# A minibinder against a Micrococcales 2Fe-2S ferredoxin

A phenylalanine set among aspartates and glutamates is the most distinctive residue of this site on the 2Fe-2S ferredoxin from Micrococcales. It sits on an acidic helix, with loops forming the rest of the site. All structures and binding effects described here are computed, and none has been measured.

Target sequence: MPTVRFTTPQGDVKEIGASDGENLMKIAVQNGLPGIEGECGGEMNCATCHVYITEPWKSRMRSASVDENDLLEFDDKVCADSRLGCQVKVTAALDGMDVAIP

Starting binder: SLDRLRRLLEAEIERLRREFRERAREIEEEEFMRVFGYMASKLSRIALHQFGLKGRPPTEREVESTVRNFRDFFRKAFENKLRKIREEMRRRQ

Structure prediction before any mutation:
Amino acid sequence: MPTVRFTTPQGDVKEIGASDGENLMKIAVQNGLPGIEGECGGEMNCATCHVYITEPWKSRMRSASVDENDLLEFDDKVCADSRLGCQVKVTAALDGMDVAIP
Amino acid sequence: SLDRLRRLLEAEIERLRREFRERAREIEEEEFMRVFGYMASKLSRIALHQFGLKGRPPTEREVESTVRNFRDFFRKAFENKLRKIREEMRRRQ
Repeated sequence: MPTVRFTTPQGDVKEIGASDGENLMKIAVQNGLPGIEGECGGEMNCATCHVYITEPWKSRMRSASVDENDLLEFDDKVCADSRLGCQVKVTAALDGMDVAIP
Repeated sequence: SLDRLRRLLEAEIERLRREFRERAREIEEEEFMRVFGYMASKLSRIALHQFGLKGRPPTEREVESTVRNFRDFFRKAFENKLRKIREEMRRRQ
């Protein structure tokens, strides 16, 4: 069972276990993490799920689609490590992944 | 249907345009429409494109959630743009 390490905007770290293939945003919302809004469901329309994911996990996941990058450009906190959490599926390859909430 | 979603998104865009035009009267009309139009065009295309990827028309529930999510994201994104435009205007003072 992969584990995700969320760092909240306040700097607190929360470790949450996930089912393989589970949507990252769904995990965050179900566990009441501060700083993440919107509805889970895997739809790009919940673009309020902006997170930072650094190496080594960034290179272990699918690249963001053109649409995802277009949505991220409207966020003033966008950077090279930005992803939309609703577009990230937690797999065994991502066990221990660090996810920072902006 | 997808046509219904498109029409509802168009109606929402017009509501948002009126709201933000009123809230941002200090911004020159041409600049407002350029920024607003770009965002409206791009976000509406993305919202509609997801159902092309699914290969089926949206359900009524999906239409409702898509319009709501579109409105919520648009408000957040455009408010960020307005803040940046206003900061730029202040620097030119």

The binder meets the target with helices 2 and 3. Its Y38, M39, K42, L43, F73 and A77 gather around the phenylalanine, target F74, while its I46 rests on target D67 and L71. Each mutant is made from and compared with the baseline, meaning the best design so far. All replacements are in the binder.

1. Q50F+K84L is predicted to be neutral. On helix 2, Q50 only grazes target E43 and N45, whereas the phenylalanine lies against E43 and M44. On helix 3, leucine gives up the faint contact of K84 with target D76. The salt bridges from binder K54 to target E43 and from binder R83 to target D76 also go, which may offset the added packing. Neither replacement is kept.

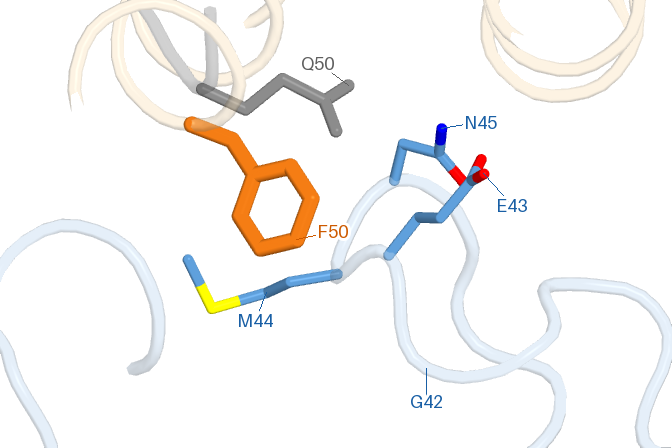
Q50F beside target E43, M44 and N45, with the old side chain in gray, the new one in orange and target residues in blue. These views use one predicted model apiece and draw its polar contacts as dashes; only those that persist from model to model count as bonds in the text.

2. K84R makes no appreciable predicted difference, and the baseline stays. Arginine preserves the positive charge at this helix 3 position and, like lysine, only brushes target D76. The position seems too peripheral for the choice between them to matter.

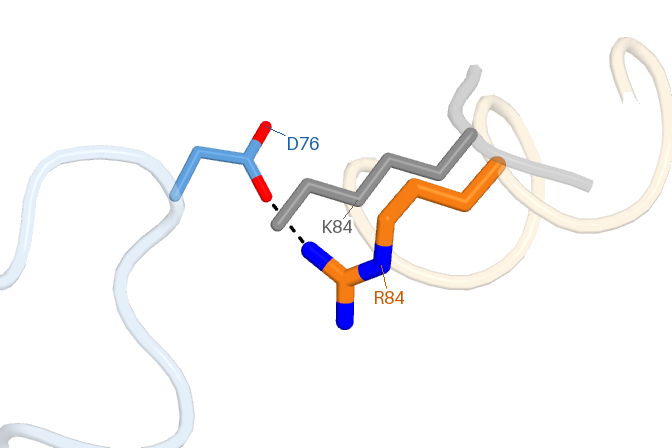
K84R shown with target D76.

3. K76N is also predicted to be neutral and is not kept. The lysine on helix 3 has only a marginal contact with target T48, and the shorter, uncharged asparagine has no persistent partner. In this baseline there is apparently little to lose here.

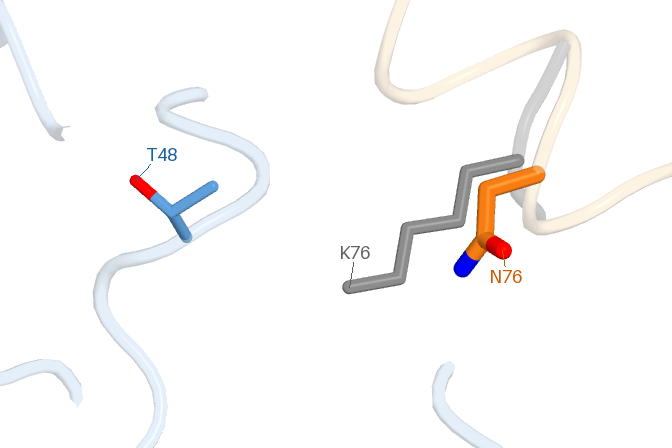
K76N shown with target T48.

4. I46V gives a predicted gain and becomes the baseline. Valine, one carbon smaller but still branched close to the backbone, sits against target D67 and L71 just as isoleucine does. The new contacts arise nearby on helix 2, where binder K42 forms a salt bridge with target E73 and binder H49 settles against target D67. The smaller side chain may let the helix fit more snugly along the acidic surface.

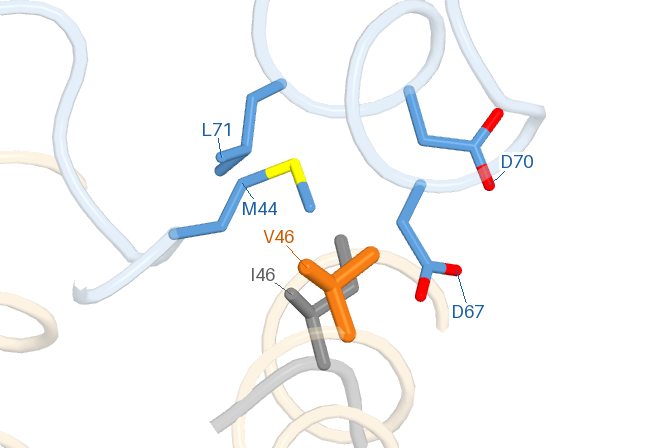
I46V among target M44, D67, D70 and L71.

5. A77L brings a large predicted loss. Both residues touch target F74 from helix 3, but with leucine present, binder F73 loses its own contact with that ring. A new salt bridge between binder K84 and target D76 does not compensate. The extra bulk probably crowds the pocket around the target phenylalanine, and alanine stays.

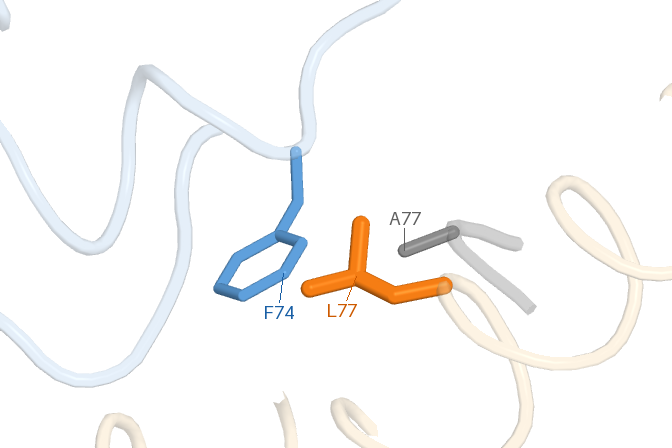
A77L next to target F74.

6. M39L is predicted to be strongly deleterious and is dropped. Methionine on helix 2 lies against target F74, while the mutant cannot be placed reliably on the target, so there are no new contacts to compare. Both side chains are hydrophobic, which suggests a problem of shape: the forked end of leucine may not fit where the flexible methionine does.

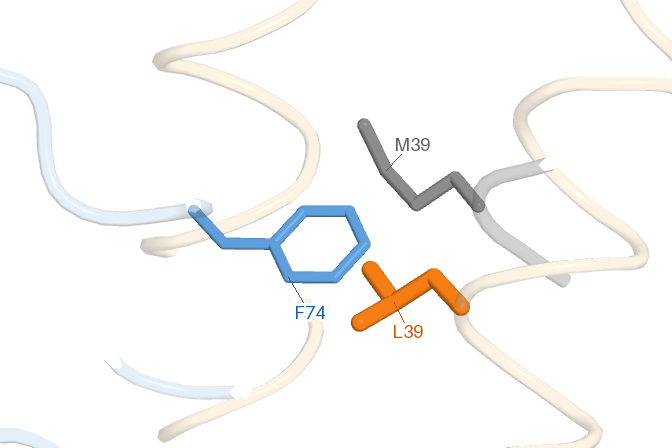
M39L shown with target F74.

7. Y38A produces a predicted loss. The helix 2 tyrosine covers target E73 and F74 and hydrogen bonds to E73, whereas alanine keeps no lasting contact. Binder K42 also loses its salt bridge with target D70. Tyrosine is retained, and likely suits this spot because it offers both a ring for the aromatic neighbor and a hydroxyl for the acidic one.

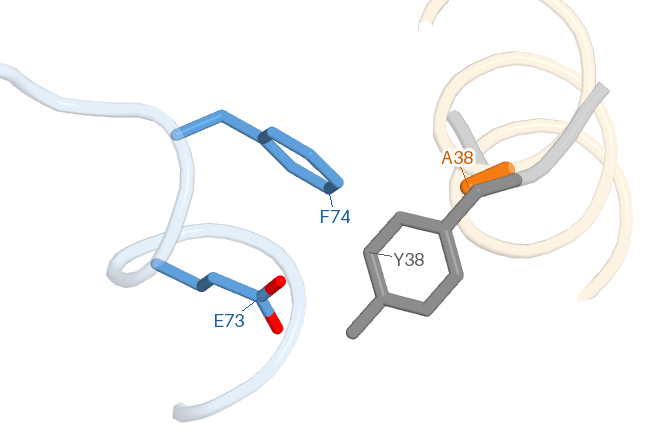
Y38A beside target E73 and F74.

8. F73Y is predicted to be beneficial and is carried forward. The helix 3 ring still lies against target A47, L71 and F74, though no longer C46, and the residue now hydrogen bonds to the backbone of target L71 and D75. Binder L43 also gains contact with target L71. The added hydroxyl plausibly anchors the ring to polar backbone groups while preserving most of its packing.

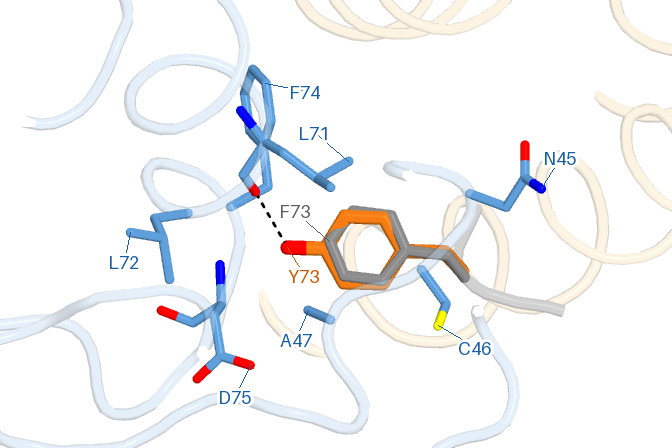
F73Y among target C46, A47, L71, F74 and D75.

9. With V46F+Y73D there is a large predicted loss, and the baseline stands. Beforehand, V46 touches target D67 and Y73 supplies ring packing and backbone hydrogen bonds; afterwards, no dependable binding arrangement emerges. Phenylalanine may be too bulky for position 46, and aspartate trades a ring for a negative charge near an acidic surface. Their effects cannot be separated.

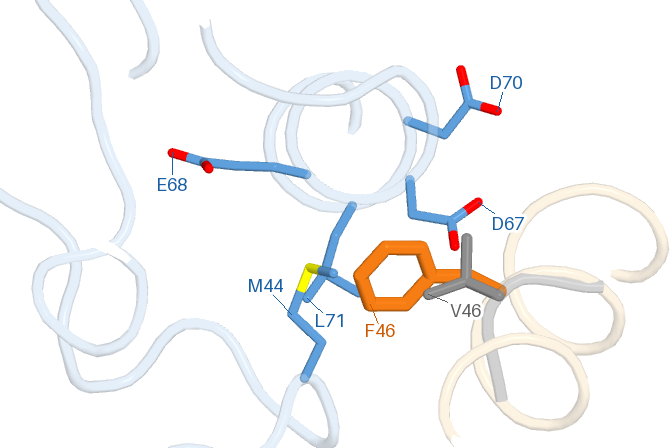
V46F, with the mutant laid onto the earlier design's pose, near target M44, D67, D70 and L71.

10. V46P+N80D is predicted to be strongly deleterious. Proline keeps the contact with target D67 and adds L71, but it lacks the backbone NH that supports a helix. On helix 3, N80 rests on target D76, and aspartate there puts like charges together. Target N45 meanwhile exchanges a hydrogen bond from binder Q50 for one from binder N69. Helix strain, repulsion or both could be responsible, and neither replacement is kept.

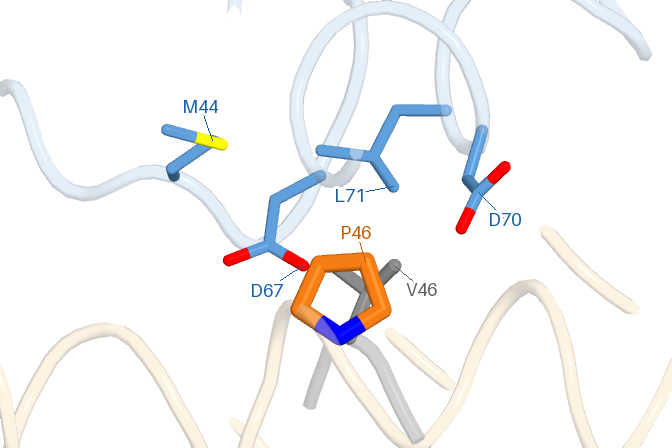
V46P among target M44, D67, D70 and L71.

11. M39V+F51Q yields a predicted gain, and both helix 2 replacements enter the baseline. Valine maintains the contact with target F74, and glutamine just reaches target E43 where F51 has no stable partner. Binder K81 now leans on target F74, binder N80 hydrogen bonds to that residue's backbone, and binder Q50 moves its hydrogen bond from target N45 to D67. Binder L43 loses touch with target L71. A compact valine may let helix 3 close around the phenylalanine, but neither replacement is tested alone.

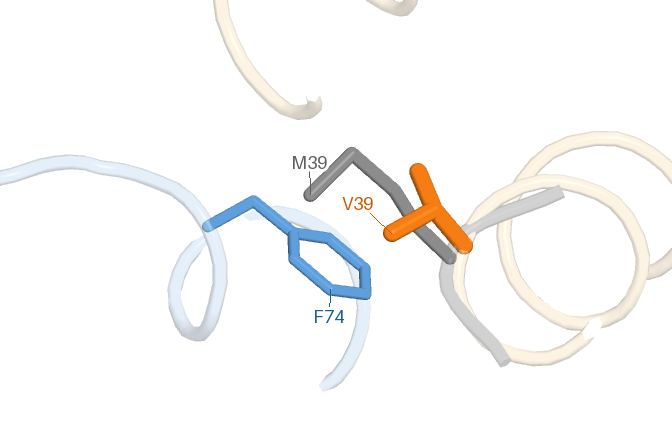
M39V next to target F74.

12. V39A+V46R leads to a large predicted loss and is discarded. Alanine still touches target F74. Arginine retains the packing against target D67 and L71 and adds hydrogen bonds to target N45 and the M44 backbone, so the contacts alone do not explain the result. Alanine may cover the ring too thinly, or arginine may be costly to bury in a space that suits valine.

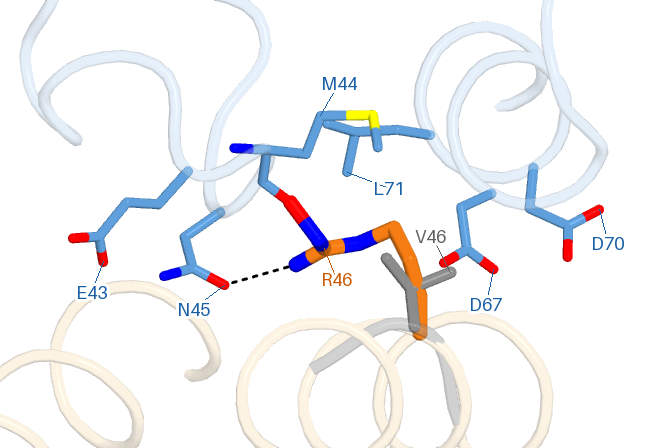
V46R among target M44, N45, D67 and L71.

13. A47T+T66R is predicted to be beneficial, and the pair is carried forward. A47 on helix 2 and T66 on helix 3 each barely reach target N45. The new T47 hydrogen bonds to it, while R66 lies along it, hydrogen bonds to it, and engages target E43 through a salt bridge and a backbone hydrogen bond. Binder Y73 loses contact with target F74. The polar network on this loop seems to outweigh that, though each replacement's share is unknown.

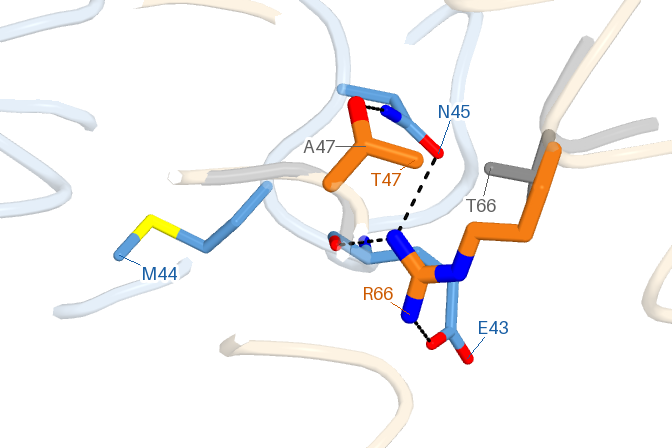
T66R and A47T beside target E43, M44 and N45.

14. For K42Q+Y73K, the prediction is a large loss, and the baseline is unchanged. The binder docks differently. K42 packs against target D70 and F74 and pairs with the charges of D70 and E73; glutamine instead meets L71, F74 and the backbone of N45 and A47. Lysine at 73 leaves the tyrosine's place against target C46, A47 and L71 for a salt bridge with D76 and a hydrogen bond to the F74 backbone. Together, the original residues probably help set the binder's orientation.

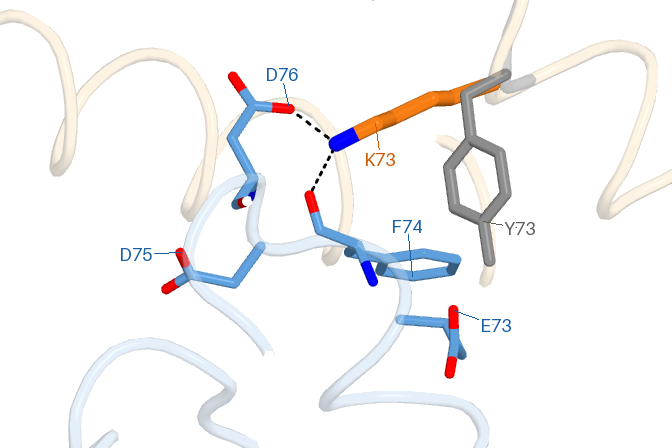
Y73K, with the old binder laid onto the new pose, near target E73, F74, D75 and D76.

15. Y73W is predicted to be deleterious, so tyrosine stays. Tryptophan still contacts target C46, A47 and L71 and extends to target L84, but its backbone hydrogen bond goes to C46 instead of L71. Binder S65 and N69 gain hydrogen bonds to target N45 as binder T47 loses its own, and N69 leaves target C40. Binder K76 trades a salt bridge with target E39 for a hydrogen bond to the target A47 backbone. The larger ring appears to rearrange the loop contacts unfavorably.

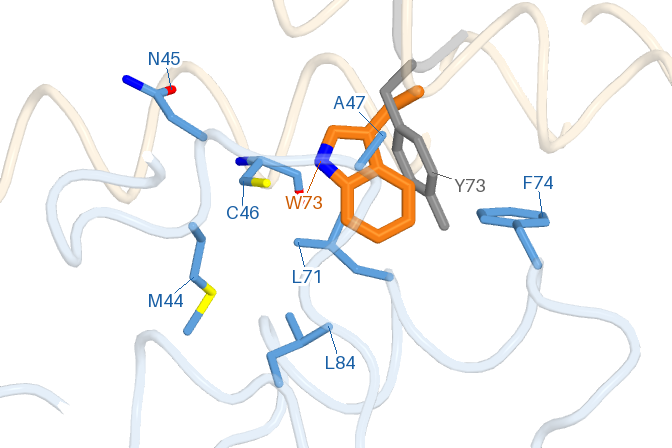
Y73W among target C46, A47, L71, F74 and L84.

16. R45V+K54H results in a predicted loss and is not adopted. On helix 2, R45 forms salt bridges with target D67 and D70, and K54 with target E43. Neither valine nor histidine holds a consistent contact, and binder K42 also loses its bridge to target E73. Reduced charge complementarity is the likely cause, although it cannot be assigned to one position.

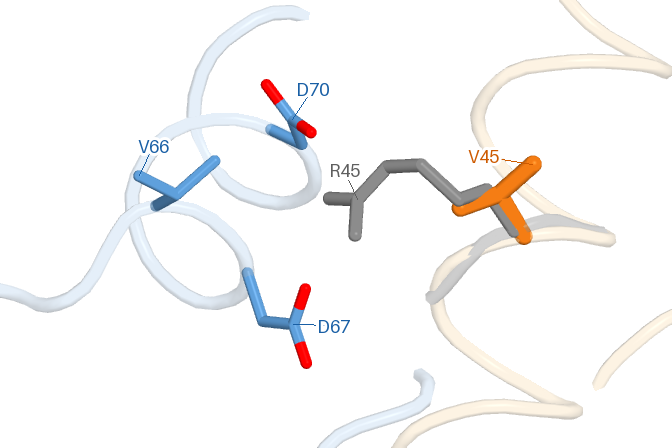
R45V beside target V66, D67 and D70.

17. R83S leaves predicted binding essentially unchanged, and the baseline keeps arginine. Serine gives up the salt bridge from helix 3 to target D76 and makes no regular contact in its place. That ion pair may be worth little because it lies at the rim of the interface, where water competes for both charges.

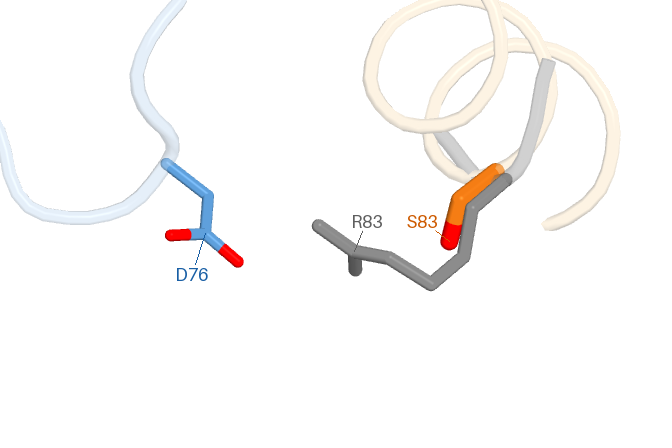
R83S shown with target D76.

18. Y73V comes with a predicted loss and is not kept. Valine touches only target C46, giving up the packing against A47 and L71 and the hydrogen bond to the L71 backbone. Binder T47, N69 and K76 lose their links to target N45, C40 and E39, respectively. Binder Q50 gains packing against target D67 and binder S65 a hydrogen bond to target N45, but valine seems too short to span the gap between the target's loop and helix.

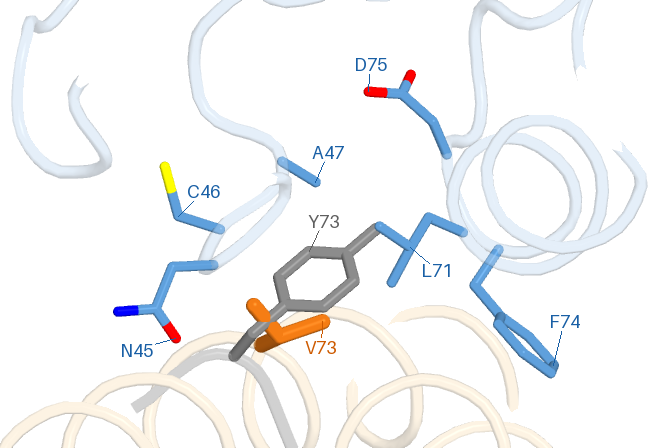
Y73V among target N45, C46, A47, L71 and F74.

The best design overall carries M39V+I46V+A47T+F51Q+T66R+F73Y. It shows a large predicted gain over the starting binder, and its interface is modelled with confidence.

Final binder: SLDRLRRLLEAEIERLRREFRERAREIEEEEFMRVFGYVASKLSRVTLHQQGLKGRPPTEREVESRVRNFRDYFRKAFENKLRKIREEMRRRQ

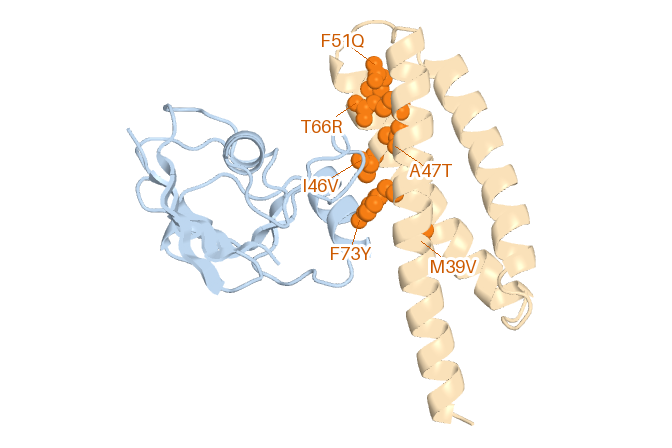
The whole final complex, with the target in pale blue, the binder in pale orange and side chains that differ from the start as orange spheres.

The predictions favor a closely fitted pocket around target F74, lined by binder Y38, V39, K42, L43, A77 and K81, with N80 bonding to the target backbone. Tyrosine is preferred to alanine at 38, and alanine to leucine at 77. Position 46 does best with a compact valine against target D67 and L71. At 73, tyrosine outperforms phenylalanine, tryptophan and valine, apparently by combining a ring of suitable size with a hydrogen bond to the target L71 backbone.

Around this core, the predictions favor positive charges and hydrogen bonding side chains: binder K42 and R45 facing target D67, D70 and E73, binder K54 and R66 facing target E43, and binder T47 and R66 meeting target N45. Support for these comes from paired replacements, while the changes tried at binder 83 and 84 matter little.

The predictions argue against leucine at 39 or 77 and against removing the ring at 38 or 73. Less directly, they also disfavor bulky residues or proline at 46, added acidic residues at 73 or 80, and stripping the target-facing positive charges from helix 2.